Nanobody variants against the S4 domain protein YaaA

The target is the S4 domain-containing protein YaaA from Bacillota.

Target sequence: MKVTITTEFITLGQFLKHADLVATGGQVKPFLESNTVLVNNQPTVQRGKKLYPGDSISIRGKMYLLVKR

Starting nanobody, numbered sequentially along the chain: EVQLVESGGGVVQPGGSLRLSCAASGFAISRYYLYWYRQAAGIERELIASIALGGTAEYVDSVKGRFTISRDNSENTMYLQMNSLRAEDTGLYYCTALREGESGGYNGEIYEYWGQGTLVTVSS

Folding the sequences together gives this model.
């Protein structure tokens, strides 16, 4: 599944909102505490982690590819 | 001193079971995301199971239904119950613990600890 951004990067918290996995910023921390998130196959726990085009994000068995327009 | 120590590895026949333990000292596992990795000869270490702070477990497809990760915060230990073992499960099994640091910012410090590994051999 491709996720398109127009900026140089987005944070993991912003990605979760953009992908509709959380509705608000306040839901980001509870989401990360309840779910395993992998970025480029590495466990990632920081909501402020910067994600760049080409990064692969795995959540709940679903794979996202970050791309830039 | 912070330490993770795996135990419970050994030699087992195909179809058998093993229970791995990962005992932590120097910190409380209750505040950590916990993982099991395995490394077969000539292959990169792979994440096989995870358990989040809320106790939700996730698995790679190759072990799903056969392996169960669990944590016991009162014993400061996590476990991997491995059932229906196969030859391809042979490898060195590592436990890890990961948390965000106290500064807690968007790009703050992380703490990550690894055990030394315990060997599992499934021989036909």
């Amino acid at each position: 599944m491709k996720v398109t951004i127009t900026t140089e990067f987005i944070t993991l918290g912003q990605f979760l909102k953009h992908a509709d996995l959380v509705a608000t910023g306040g839901q980001v921390k509870p989401f990360l505490e309840s779910n395993t998130v992998l970025v480029n196959n590495q466990p990632t726990v920081q909501r402020g982690k910067k994600l760049y085009p080409g990064d692969s994000i795995s959540i709940r068995g679903k794979m996202y590819l970050l791309v830039k327009r | 001193e912070v330490q993770l120590v795996e135990s419970g590895g050994g030699v087992v026949q195909p179809g058998g079971s093993l229970r791995l333990s990962c005992a932590a000292s120097g910190f409380a596992i209750s505040r950590y995301y916990l993982y099991w990795y395995r490394q077969a000869a000539g292959i990169e270490r792979e994440l096989i199971a995870s358990i989040a702070l809320g106790g939700t477990a996730e698995y790679v497809d190759s072990v799903k239904g056969r392996f169960t990760i669990s944590r016991d915060n009162s014993e400061n230990t996590m476990y991997l119950q491995m059932n229906s073992l196969r030859a391809e499960d042979t490898g060195l099994y590592y436990c890890t613990a990961l948390r965000e640091g106290e500064s807690g910012g968007y790009n703050g410090e992380i703490y990550e600890y690894w055990g030394q590994g315990t060997l599992v051999t499934v021989s036909s």

All structures and binding outcomes here are computed predictions, not measurements.

1. In the starting nanobody, Gly54 of CDR2 makes a backbone hydrogen bond with target Glu33, and Glu100 of CDR3 rests against target Gln46. What do the replacements G54A and E100M do?

Result: The modelled interaction gets stronger, and this variant becomes the baseline. Ala54 keeps the bond and also touches target Ser34, while Met100 reaches target Val45 as well as Gln46. Either added contact could explain the gain.

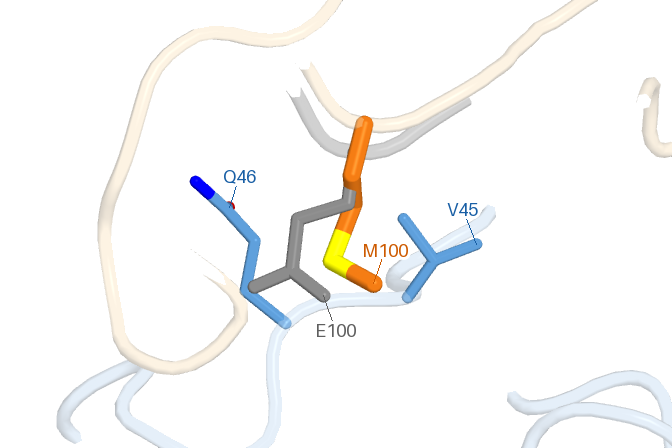
E100M beside target Val45 and Gln46, with the old side chain gray, the new one orange and target residues blue. These views use one predicted model apiece and draw its polar contacts as dashes; only those that persist from model to model count as bonds in the text.

2. Tyr33 of CDR1 hydrogen-bonds to the backbone of target Leu32 and lies against target Leu32, Glu33 and Val45. In CDR3, the Gly108 backbone bonds to target Gln46. How do Y33W and G108H fare?

Result: The modelled interaction weakens, so the baseline stays. Trp33 keeps the tyrosine's contacts, but His108 only grazes the target, and binder Tyr106 loses its backbone bonds with target Gly48 and Lys49. A disturbed CDR3 may be the cause.

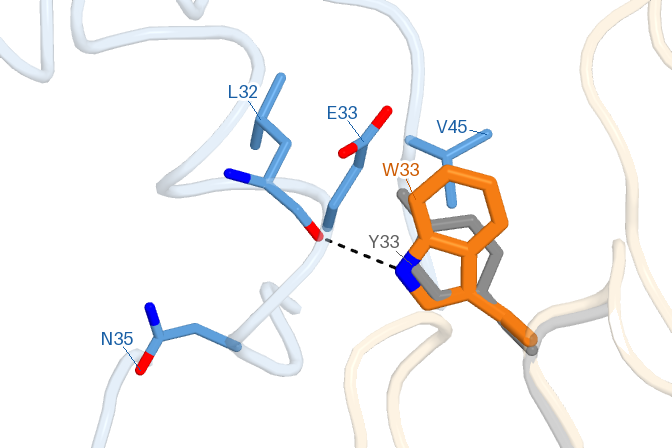
Y33W with target Leu32, Glu33, Asn35 and Val45.

3. Tyr35 of CDR1 touches target Pro43, while Glu58 of CDR2 touches target Thr36 and hydrogen-bonds to its backbone. What follows from Y35F with E58Y?

Result: The modelled interaction is much weaker, and neither replacement is kept. Phe35 still meets Pro43, but Tyr58 trades Thr36 for contact with target Leu38, and binder Tyr106 loses its bond with target Lys49. Losing the Thr36 bond or the Tyr35 hydroxyl could be costly.

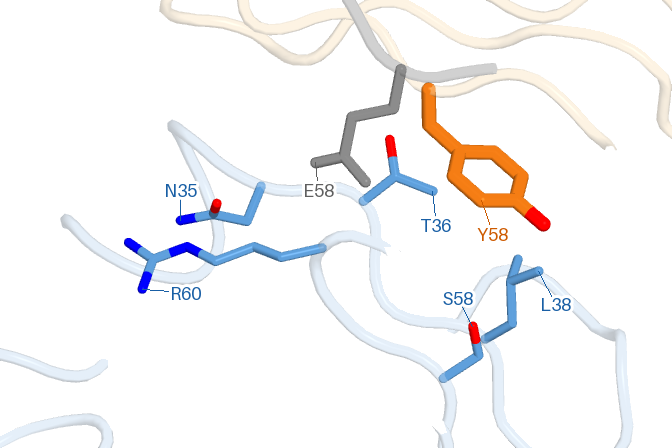
E58Y with target Asn35, Thr36, Leu38, Ser58 and Arg60.

4. Thr56 of CDR2 hydrogen-bonds to the backbone of target Ser34, and binder Met100 touches target Val45 and Gln46. What happens with T56N and M100E?

Result: A stronger modelled interaction makes this the baseline. Asn56 keeps the bond and adds packing against Ser34, while Glu100 touches only Gln46. Binder Leu98 gains target Pro43, and binder Tyr106 gains target Thr11 but loses its bond with target Lys49. With position 100 restored, G54A and T56N together account for the gain over the start.

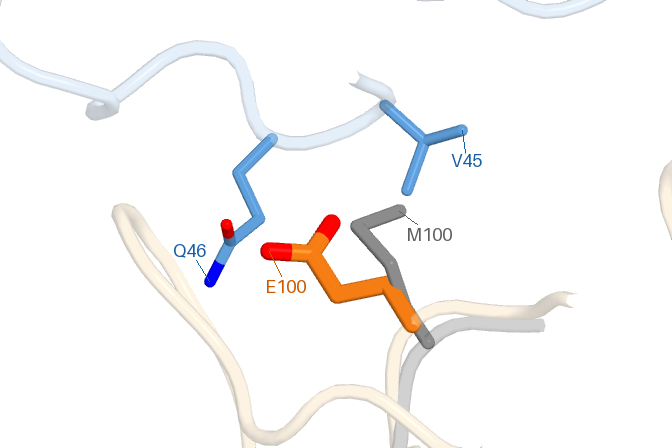
M100E beside target Val45 and Gln46.

5. Binder Tyr33 and Glu58 hydrogen-bond to the target backbone at Leu32 and Thr36, respectively. What is the effect of Y33N and E58S?

Result: They greatly weaken the modelled interaction and are dropped. Both new residues make only faint contact, and binder Asn56 loses its packing against target Ser34. These polar side chains are probably too short to reach the old partners.

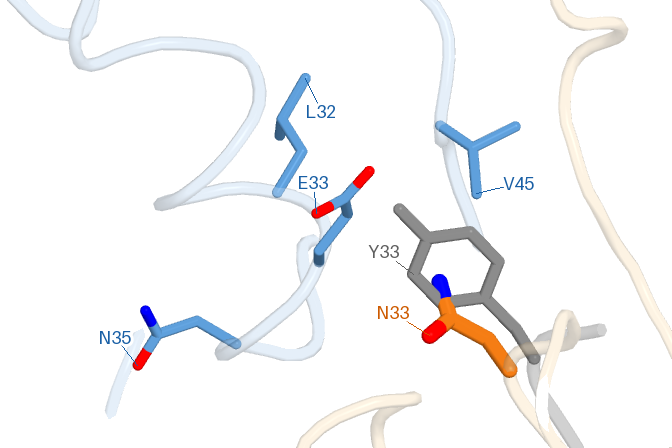
Y33N with target Leu32, Glu33, Asn35 and Val45.

6. Binder Tyr33 lies against target Leu32, Glu33 and Val45, and Ile110 of CDR3 against target Gln46. How do Y33R and I110S compare with the baseline?

Result: The modelled interaction becomes far weaker, and the baseline stands. Arg33 touches Val45 and bonds to target Thr36 and the Glu33 backbone, while Ser110 hardly reaches the target. Binder Leu53 loses its bond with Glu33. Binder Glu100 gains a salt bridge with target Lys29 but sits near the like-charged Glu33. The new polar contacts apparently cannot offset the losses.

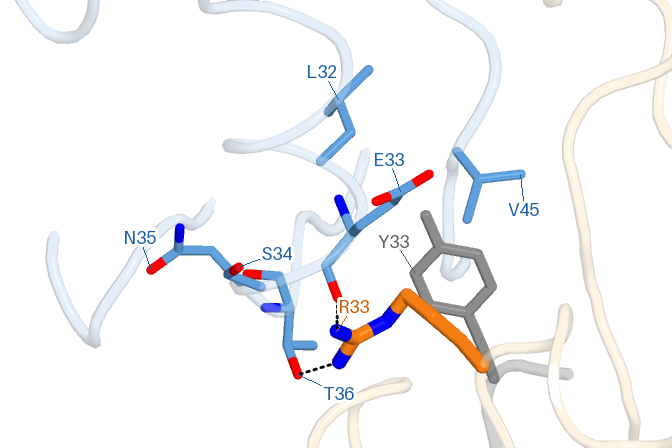
Y33R with target Leu32, Glu33, Ser34, Asn35, Thr36 and Val45.

7. Binder Glu58 bonds to the backbone of target Thr36, and binder Ile110 touches target Gln46. What do E58Q and I110S do?

Result: The modelled interaction gets weaker, and both are set aside. Gln58 touches Thr36 without the bond, and Ser110 only brushes Gln46. New hydrogen bonds elsewhere, to target Glu33, Arg47 and Gly48, seem not to compensate.

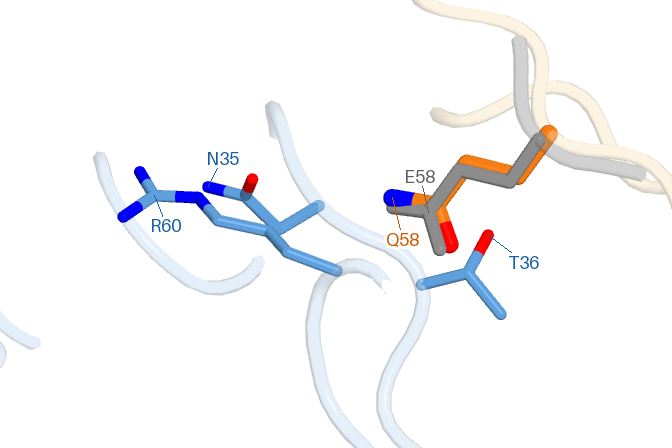
E58Q near target Asn35, Thr36 and Arg60.

8. Binder Tyr35 rests on target Pro43, and binder Ile110 on target Gln46. What comes of Y35L with I110Q?

Result: This step weakens the modelled interaction sharply and is not kept. Leu35 still touches Pro43, and Gln110 adds bonds to the target backbone at Pro43 and Val45. However, binder Glu58 loses its hold on target Thr36, an indirect effect that may outweigh those bonds.

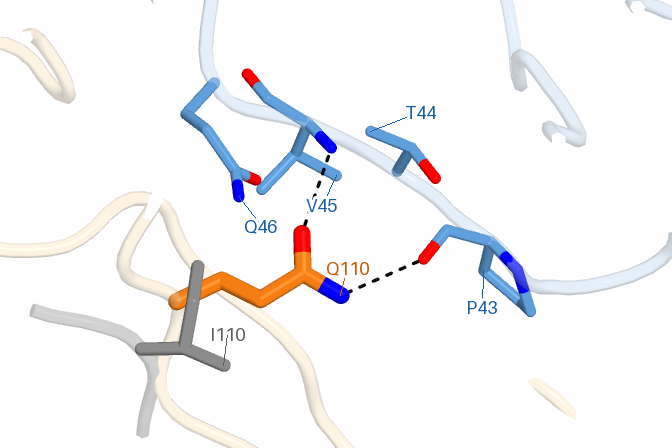
I110Q with target Pro43, Thr44, Val45 and Gln46.

9. Binder Tyr35 touches target Pro43, and Ser50 of CDR2 touches and hydrogen-bonds to target Thr36. How do Y35F and S50N fare?

Result: The baseline stays, because the modelled interaction is much weaker. Phe35 touches both Pro43 and Thr36, and Asn50 keeps the serine's contacts. Bonds shift around binder Asn56, and binder Tyr33 and Ala54 lose some packing, but the contacts do not clearly explain so large a drop.

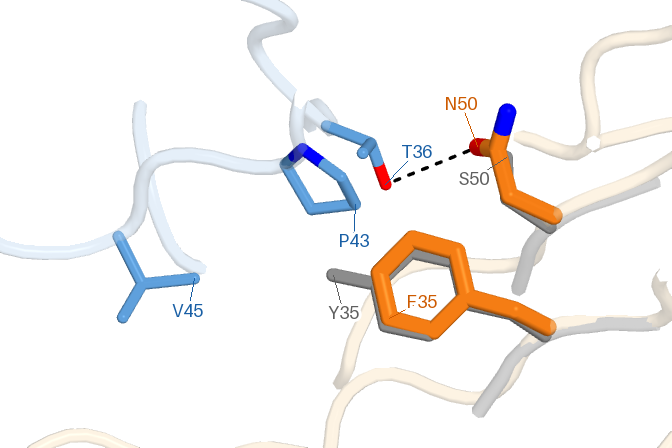
Y35F and S50N with target Thr36, Pro43 and Val45.

10. Ser30 of CDR1 has no lasting target contact. Tyr106 of CDR3 touches and hydrogen-bonds with target Thr11 and Gly48. What happens with S30R and Y106D?

Result: The modelled interaction strengthens, and both replacements enter the baseline. Asp106 forms a salt bridge with target Arg47, lies against it, and makes backbone bonds with Arg47 and Gly48. Binder Asn107 gains bonds to the target backbone at Gly48 and Lys49. Arg30 makes no consistent contact, so charge pairing at 106 is the likelier cause, though this step does not separate the two.

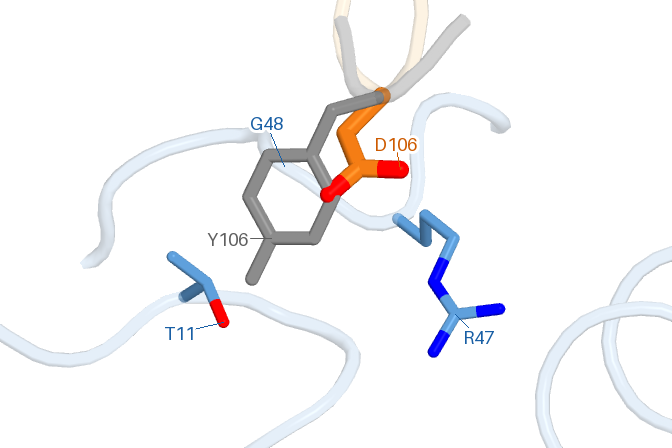
Y106D beside target Thr11, Arg47 and Gly48.

11. Binder Glu58 bonds to the backbone of target Thr36, and the backbone of binder Gly108 to target Gln46. What follows from E58R and G108K?

Result: A far weaker modelled interaction leaves the baseline in place. Arg58 still touches Thr36 but bonds to target Ser58 instead. Lys108 keeps its backbone bond, while binder Asn107 loses both of its bonds. Those losses may matter, as may a positive charge near target Arg60.

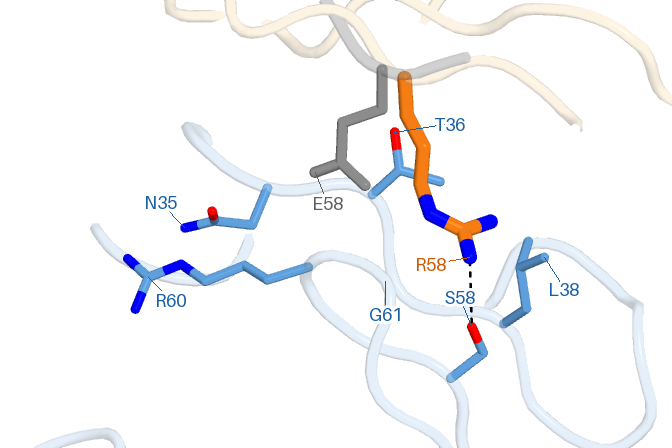
E58R with target Asn35, Thr36, Leu38, Ser58, Arg60 and Gly61.

12. Ala52 of CDR2 sits against target Ser34 and Asn35, and binder Ile110 against target Gln46. What do A52G and I110P do?

Result: The modelled interaction gets much weaker, and the pair is discarded. The nanobody cannot be placed reliably, so no contacts explain the outcome. In general, glycine loosens a backbone and proline restricts it, and either might alter a binding loop.

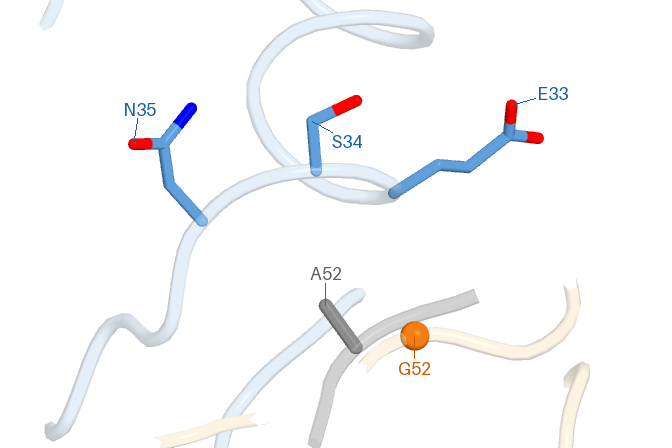
A52G with target Glu33, Ser34 and Asn35.

13. Binder Tyr33 bonds to the backbone of target Leu32, while Leu53 of CDR2 touches target Glu33 and shares a backbone bond with it. What is the effect of Y33L and L53V?

Result: They weaken the modelled interaction greatly and are not carried forward. Val53 keeps its contacts, but Leu33 only skims the target, and binder Ala52 and Ala54 lose contacts. This suggests that the tyrosine also helps seat CDR2.

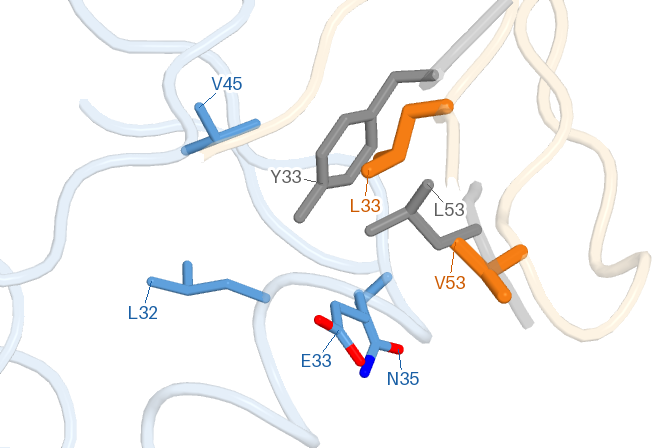
Y33L and L53V with target Leu32, Glu33, Asn35 and Val45.

14. Binder Glu58 touches and bonds to target Thr36, and binder Ile110 meets target Gln46. How do E58N and I110F fare?

Result: The modelled interaction is far weaker, so the baseline holds. Phe110 still meets Gln46, but Asn58 scarcely reaches Thr36, and binder Asp106 and Asn107 lose their bonds with target Gly48. Shorter reach at 58 and extra bulk at 110 may both contribute.

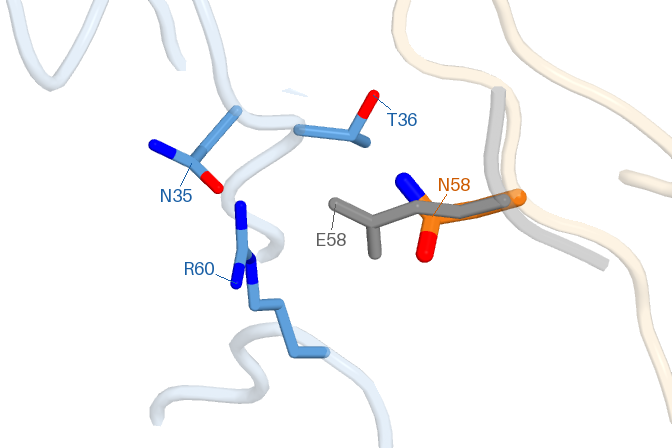
E58N near target Asn35, Thr36 and Arg60.

15. Binder Tyr33 hydrogen-bonds to target Leu32, and binder Ile110 touches target Gln46. What comes of Y33F with I110V?

Result: The modelled interaction weakens sharply, and neither is kept. Both residues retain their packing partners, but Phe33 has no hydroxyl for the Leu32 bond, and binder Glu58 loses target Thr36. The hydroxyl probably matters, although I110V may share the responsibility.

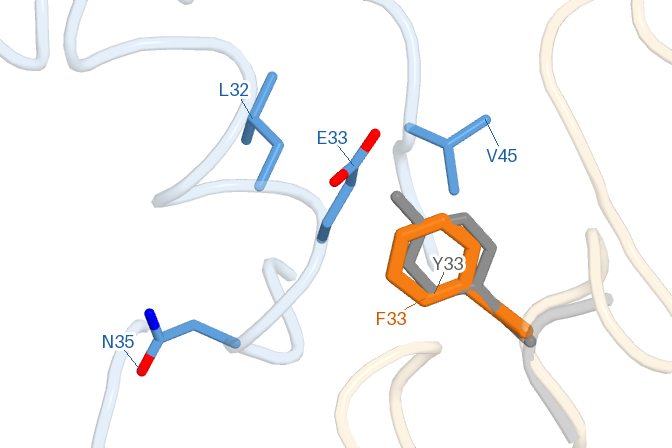
Y33F with target Leu32, Glu33, Asn35 and Val45.

16. Binder Tyr33 and Glu58 touch and bond to target Leu32 and Thr36, respectively. What happens with Y33L and E58H?

Result: The modelled interaction becomes much weaker, and the baseline is unchanged. Leu33 and His58 make only marginal contact, and binder Ala52 and Ala54 lose the same contacts as in step 13. Removing two bonds to the target backbone plausibly loosens this whole patch.

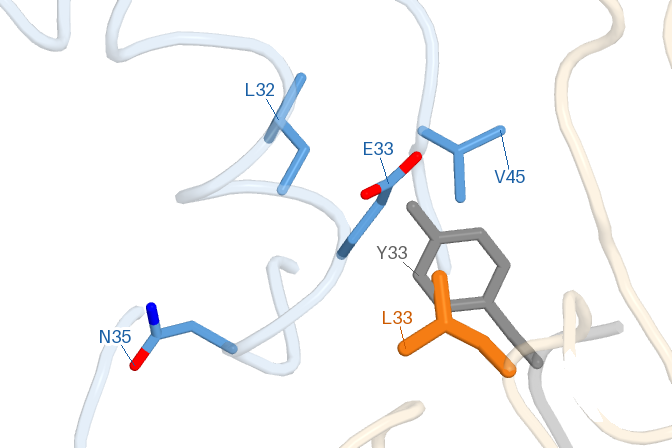
Y33L with target Leu32, Glu33, Asn35 and Val45.

The best design is the baseline from step 10, carrying S30R, G54A, T56N and Y106D. Its modelled interaction is much stronger than that of the start, and its interface is predicted with moderate confidence.

Final sequence: EVQLVESGGGVVQPGGSLRLSCAASGFAIRRYYLYWYRQAAGIERELIASIALAGNAEYVDSVKGRFTISRDNSENTMYLQMNSLRAEDTGLYYCTALREGESGGDNGEIYEYWGQGTLVTVSS

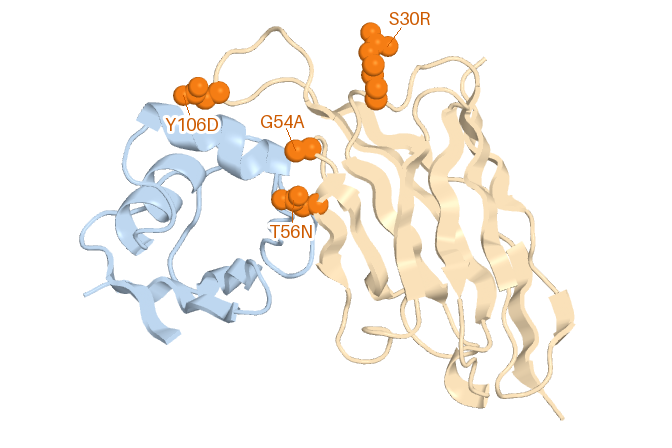
The whole final complex, with the target pale blue, the binder pale orange and side chains that differ from the start as orange spheres.

The predictions favor a binder that hydrogen-bonds to the target backbone along Leu32 to Thr36 and Arg47 to Lys49. For the first stretch, they favor tyrosine at binder position 33, offering both a ring and a hydroxyl, and glutamate at 58, long enough to reach target Thr36. Binder Ser50, Ala52, Leu53, Ala54 and Asn56 add close packing and further bonds with mostly small side chains. For the second stretch, they favor aspartate at 106 opposite target Arg47, followed by Asn107 and Gly108. Binder Tyr35, Leu98 and Ile110 supply aromatic or aliphatic packing against target Pro43, Val45 and Gln46.

The predictions argue against replacing binder Tyr33, Tyr35, Glu58 or Ile110, even with similar residues, and against adding a large side chain at 108. Every variant that does so has a weaker modelled interaction, although the replacements come in pairs, so the cost of each alone remains an inference.